The target was a putative gamma-glutamylcyclotransferase from Eurotiales.

Target sequence: MGDHILFFYGTLMAPPILHRVIHGHSTPEPWQKDLLTVKPAILHGYRRHRVRYADYPGIIPTSPPPSSTDGNDPTTTGDDGEASVLGTVVWGLTDGDVYRLDRFEGSEYEKRVVRVRVLENHHHHHEGGNRGEAGEIQEVLVDAAETGGSEIKEGEEVEAVTYVWVAGKERLEDAEWDFEAFKRDKMAWWVQADEKDW

Starting minibinder sequence: MDEITRKLLKKLAKMSWEERDRYIEEHFEEVIAMGLRLVEEYPGVSSFDYLREALKDYLAGVPEEELKERMKGLVPTLAKRMFLQ

All structures and binding outcomes described here were predicted by computation, and none was measured.

The first design combined Tyr50Phe and Leu78Arg and was predicted to be strongly deleterious. In the starting binder, Tyr50 of helix 4 hydrogen-bonded to target Arg50 and lay against target Tyr53, while Leu78 of helix 5 grazed target Trp189. The variant could not be placed reliably on the target. Either the missing hydroxyl or a new charge beside the tryptophan may have been responsible, and the starting sequence remained the incumbent.

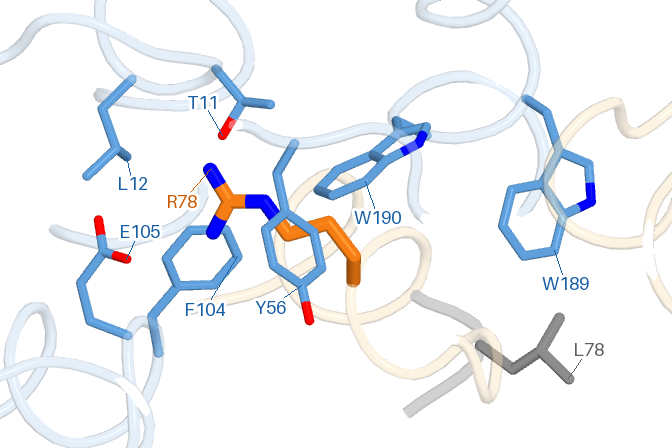
Leu78Arg is overlaid on the earlier pose near target Phe104, Trp189 and Trp190, with the old side chain gray, the new one orange and target residues blue. In every panel, a dashed line is a polar contact in that particular model; the description keeps to bonds found in a majority of the models.

Gly73Phe with Thr77His, both in helix 5, ranked lower than the incumbent. Phe73 pressed against target Arg52, Tyr53 and Arg171, which glycine had hardly reached, and His77 hydrogen-bonded to target Asp55, whose backbone had been the threonine's partner. However, binder Pro76 lost contact with target Tyr56 and Glu108, suggesting that the added bulk displaced the helix. Neither mutation was kept.

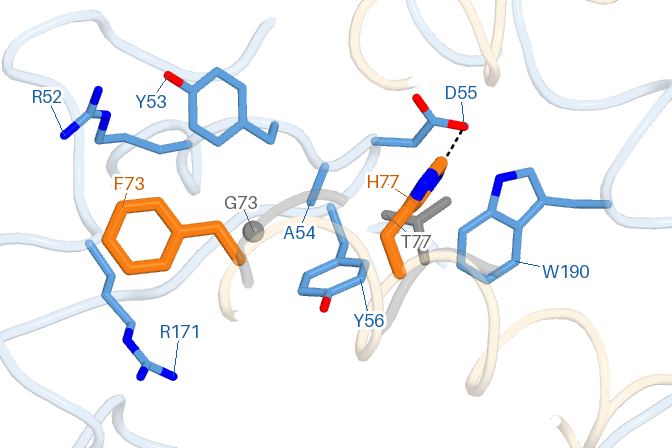
Thr77His and Gly73Phe are shown with target Arg52, Tyr53, Asp55 and Arg171.

Gln85Phe, at the binder's C terminus, improved the modelled interface and gave a new incumbent. The terminal residue exchanged contact with target Asp194 for target Gln192. Binder Thr77 and Leu78 also settled against target Trp189, and binder Lys80 formed a salt bridge with target Glu105, so the benefit may have come from the seating of helix 5 as a whole.

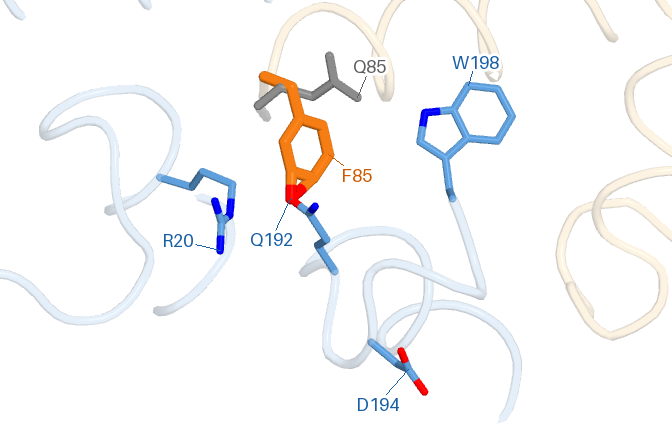
Gln85Phe is shown with target Gln192, Asp194 and Trp198.

The helix 5 mutations Leu74Ile and Arg81Lys were together predicted to be beneficial and were carried forward. Ile74 touched target Tyr53 as leucine had. Lys81 stayed against target Trp189 and Trp198 and kept the hydrogen bond to the former's backbone, adding one to the backbone of target Gln192. Binder Asp49 also gained a salt bridge with target Lys186. Lysine's compact ammonium group may suit these backbone carbonyls, although neither mutation was tested alone.

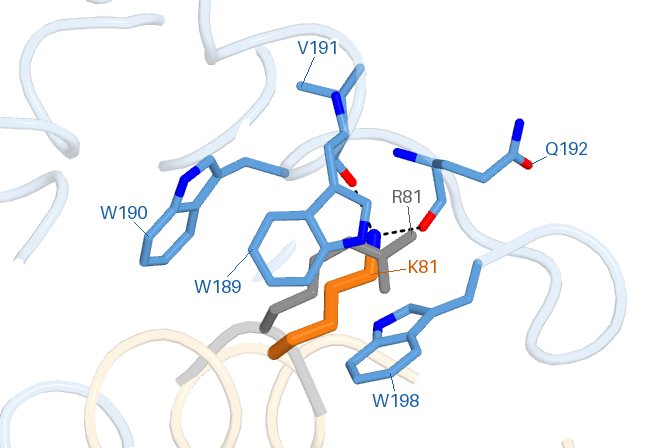
Arg81Lys appears beside target Trp189, Trp190, Gln192 and Trp198.

Pro76Gly, paired with the reversion Phe85Gln, ranked higher and became the incumbent. Proline had contacted target Glu108, whereas glycine only brushed target Tyr56, but nearby binder Ile74 gained a main-chain hydrogen bond with target Tyr53. Gln85 gave up some of phenylalanine's packing, stayed against target Trp198 and bonded to the backbone of target Ala193. Removing a proline may have relaxed helix 5, though the contributions of the two mutations were not separated.

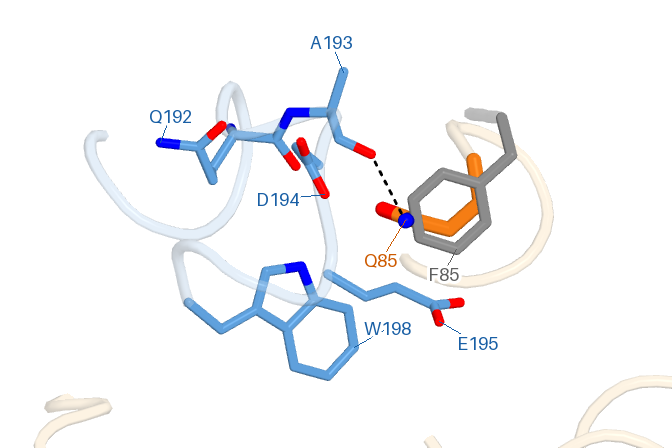
Phe85Gln is shown with target Ala193, Asp194, Glu195 and Trp198.

The predicted effect of Arg6Phe with Gly76Leu was negative, and both were discarded. In helix 1, Phe6 forfeited arginine's salt bridge with target Glu195 and found no lasting partner. Leu76 reached target Tyr56, Glu108 and Trp165, but this extra packing either failed to offset the lost charge pair or itself crowded the interface.

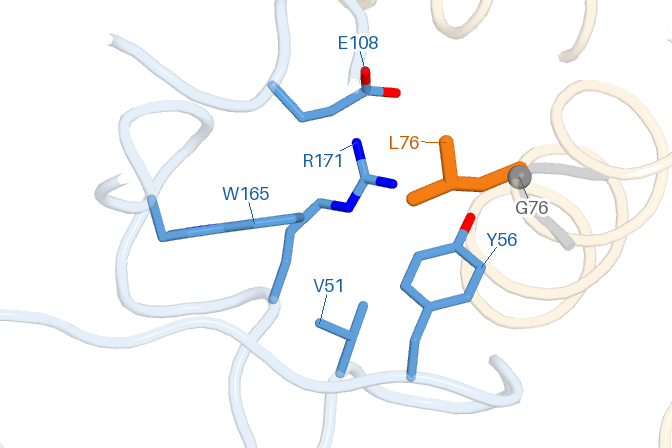
Gly76Leu appears among target Tyr56, Glu108 and Trp165.

Glu64Lys with Phe83Arg, both in helix 5, was predicted to be neutral, leaving the incumbent in place. Position 64 had no persistent contact with the target in either form. Phe83 had rested on target Val21, Arg100, Arg103 and Phe104, and arginine instead bonded to the backbones of the latter two while still touching the phenylalanine. Binder Lys80 lost its bonds to the backbones of target Phe104 and Glu105, so gains and losses may have cancelled.

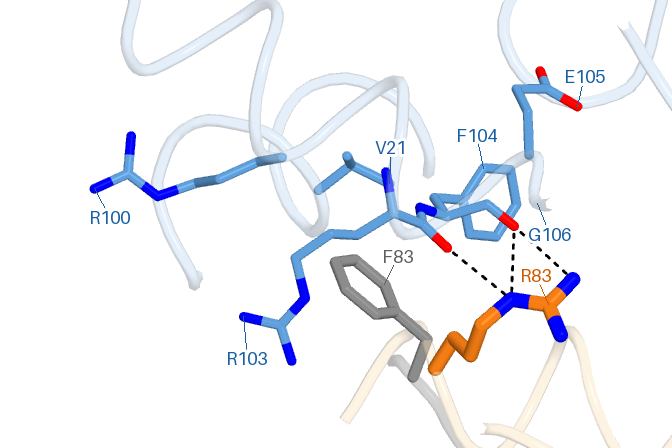
Phe83Arg is shown with target Val21, Arg100, Arg103 and Phe104.

The calculation strongly disfavored the loop mutations Tyr42Lys and Ser47His, which were dropped. In the incumbent, Tyr42 lay against target Trp198, and Ser47 hydrogen-bonded to target Asp55 while touching target Trp189. No dependable arrangement emerged for the variant. Histidine may have been too large for the serine's site, although replacing the aromatic ring at 42 with a charge could also have contributed.

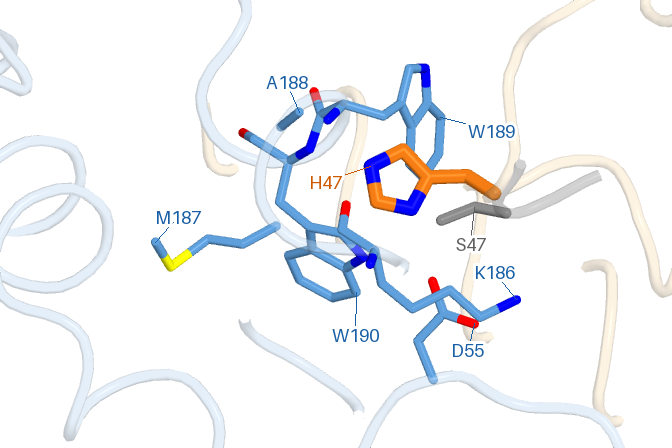
Ser47His is overlaid on the earlier pose near target Asp55, Lys186 and Trp189.

Trp17His with Phe83Arg ranked about level with the incumbent and was not adopted. In helix 2, His17 preserved tryptophan's contacts with target Ser107, Glu108 and Ala167 and added hydrogen bonding to that serine. Arg83 again bonded to the target backbone while binder Lys80 lost its bonds there. The new polar contacts thus brought no evident net advantage.

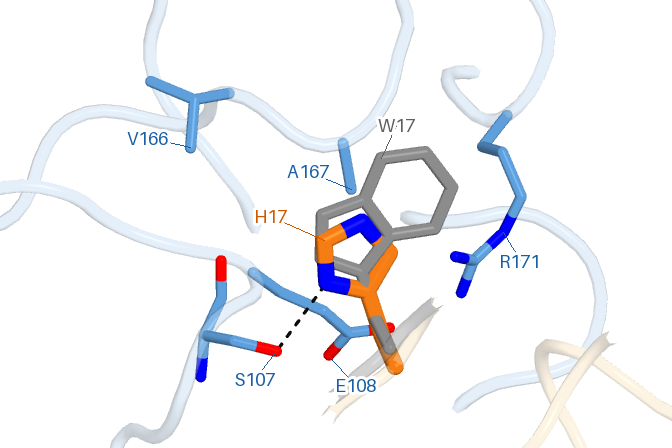
Trp17His appears beside target Ser107, Glu108 and Ala167.

Phe83Met alone left the modelled interface about as favorable as before, and phenylalanine was retained. Methionine touched target Arg103 and Phe104 but no longer target Val21 or Arg100, which suggested that the ring's wider reach was dispensable.

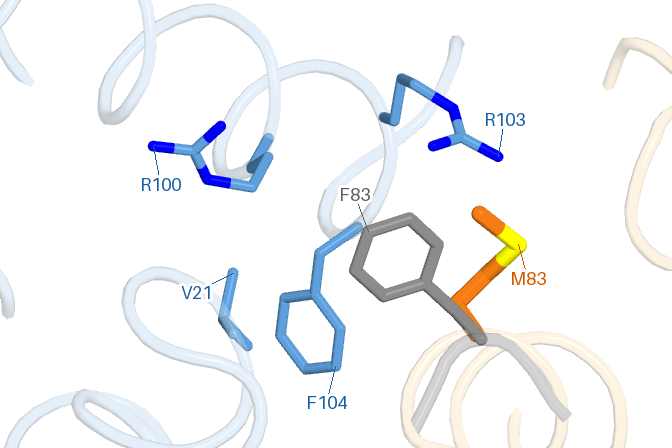
Phe83Met is shown with target Val21, Arg100, Arg103 and Phe104.

With Ser47Lys and Gly73Phe, the modelled interface deteriorated sharply, and the incumbent stood. The binder had no reliable placement, so its new contacts were unknown. Lysine removed the small hydroxyl side chain that had bonded to target Asp55 beside target Trp189, and phenylalanine added bulk facing target Arg52 and Tyr53. Because an earlier design containing Phe73 had still docked, crowding at position 47 seemed the likelier cause.

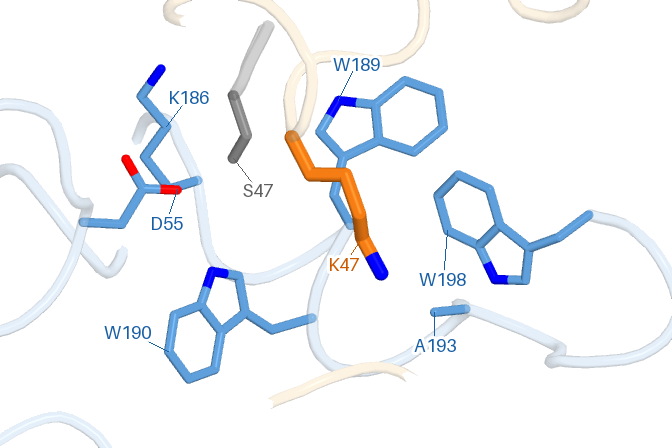
Ser47Lys appears with target Asp55, Lys186, Trp189 and Trp190.

The predicted effect of Trp17Tyr with Phe83Arg was negligible, and neither was kept. Tyr17 reproduced tryptophan's packing and its main-chain hydrogen bond to target Ser107, consistent with a site that accepts different rings. Arg83 once more gained bonds to the target backbone as binder Lys80 lost them.

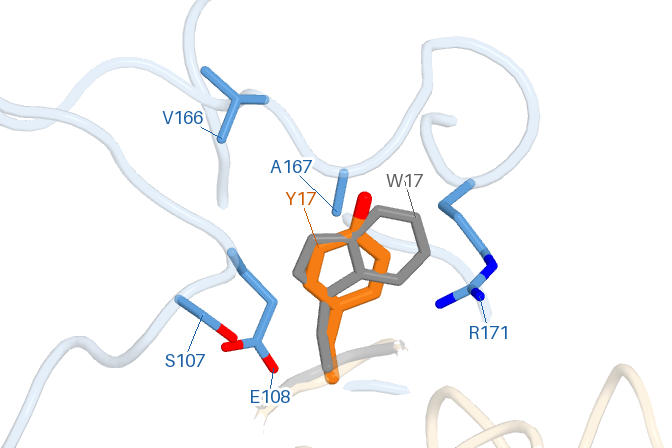
Trp17Tyr is shown with target Ser107, Glu108 and Ala167.

Tyr42Leu with Gly73Glu was predicted to be deleterious and was set aside. Leu42 maintained contact with target Trp198, and Glu73 formed salt bridges with target Arg52 and Arg171, which glycine had only skirted. Elsewhere, binder Arg20 lost its salt bridge with target Glu108, and binder Val45 parted from target Trp198. Locally complementary charges may therefore have come at the expense of the overall fit.

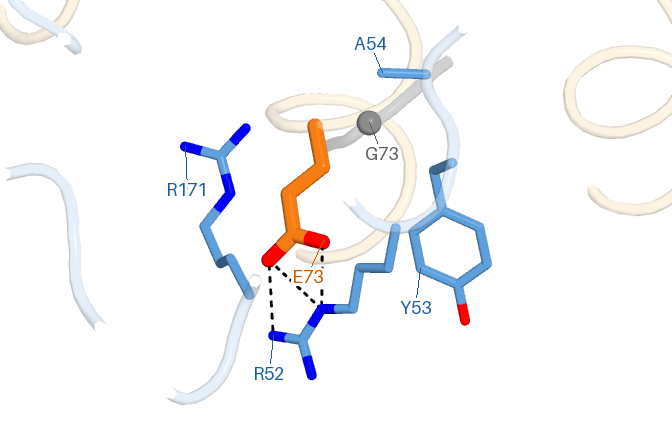
Gly73Glu appears among target Arg52, Tyr53, Ala54 and Arg171.

A design carrying Arg20Glu and Phe83Tyr ranked far lower than the incumbent and was rejected. The charge reversal in binder helix 2 replaced the salt bridge to target Glu108 with two neighboring negative charges. Tyr83 still lay against target Arg103 and Phe104 and bonded to the backbone of target Arg100. Given the tolerance of position 83 in other designs, repulsion at binder position 20 was the more plausible explanation.

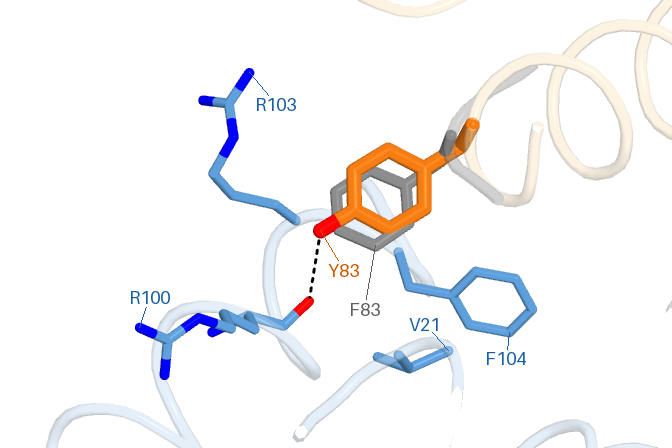
Phe83Tyr is shown with target Val21, Arg100, Arg103 and Phe104.

Tyr42His with Gly73Ser was disfavored by the calculation and was not carried forward. His42 stayed against target Trp198, while Ser73 added hydrogen bonds to target Arg171 and the backbone of target Arg52. However, the main-chain bond between binder Ile74 and target Tyr53 disappeared. Even a small side chain at 73 may have hindered the close approach of the two backbones, although an effect of His42 could not be excluded.

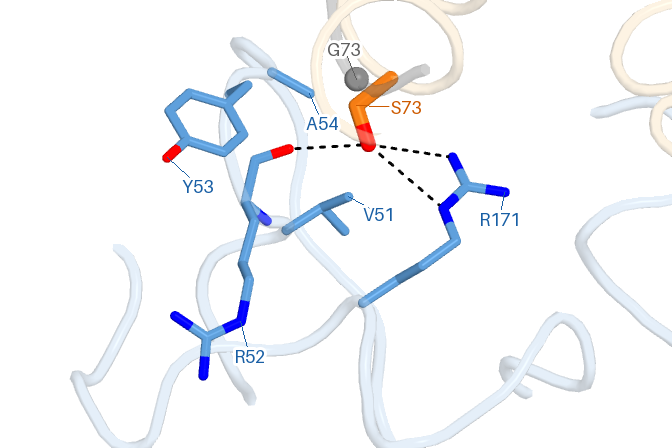
Gly73Ser appears beside target Arg52, Tyr53 and Arg171.

Ser16Ala with Leu84Ala was predicted to be neutral and did not displace the incumbent. Loop position 16 made only glancing contact with target Ser107 before and after. At the end of helix 5, Ala84 still touched target Arg20 and Phe104, but lacked leucine's contact with target Trp190 and the main-chain bond to target Arg20. Those interactions apparently contributed little.

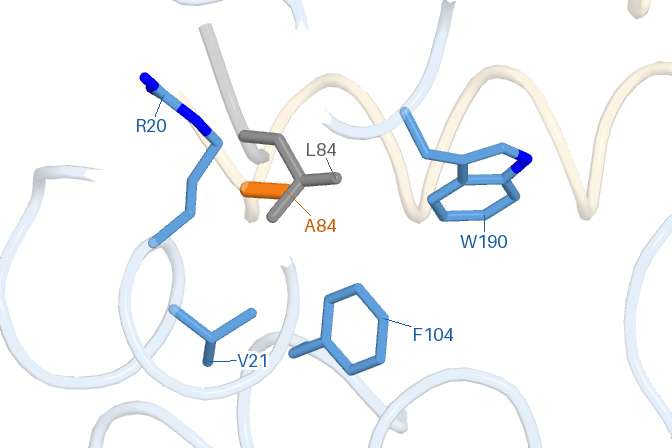
Leu84Ala is shown with target Arg20, Val21, Phe104 and Trp190.

Trp17Ile ranked about the same as the incumbent, which was retained. Isoleucine lost contact with target Ala167 but preserved the main-chain bond to target Ser107 and the packing against target Ser107 and Glu108. An aromatic ring therefore appeared unnecessary at this position.

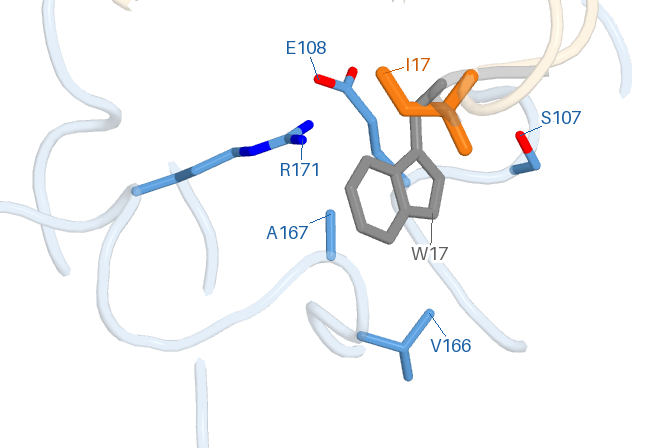
Trp17Ile appears beside target Ser107, Glu108 and Ala167.

The best design overall carried Leu74Ile, Pro76Gly and Arg81Lys, with position 85 restored to glutamine. It ranked far higher than the starting binder, and its interface was predicted with confidence.

Final sequence: MDEITRKLLKKLAKMSWEERDRYIEEHFEEVIAMGLRLVEEYPGVSSFDYLREALKDYLAGVPEEELKERMKGIVGTLAKKMFLQ

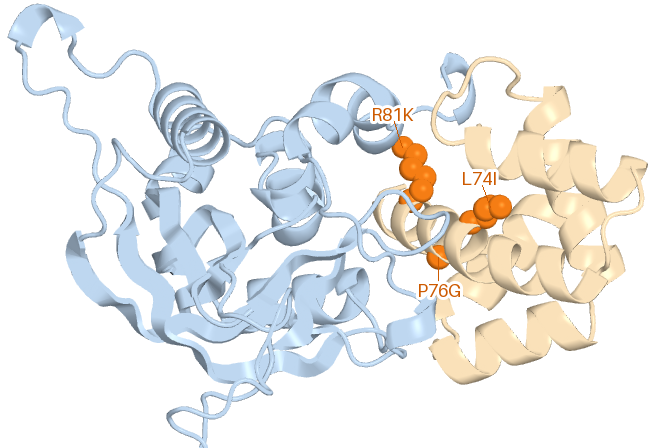
The whole final complex is shown with the target pale blue, the binder pale orange and the side chains that differ from the start as orange spheres.

The predictions favored a binder that seated helix 5 and the loop around position 47 closely against the target. The preferred helix had glycine at 73 and 76, Ile74 bonded through its main chain to target Tyr53, and Thr77 and Leu78 against target Trp189. Lysines at 80 and 81 laid their aliphatic stems on target aromatic rings and donated hydrogen bonds to the target backbone. Outside this helix, the calculation favored a positive residue at 20 opposite target Glu108, a small hydroxyl residue at 47 beside target Asp55, and retention of Arg6, Tyr42 and Tyr50. Binder positions 17 and 83 accepted varied side chains, and 16 and 84 tolerated alanine. The changes to avoid, all inferred from paired mutations, were a negative charge at 20, bulk at 47, 76 or 77, a side chain at 73 and arginine at 78. Added local contacts were not in themselves favored when established ones were lost elsewhere.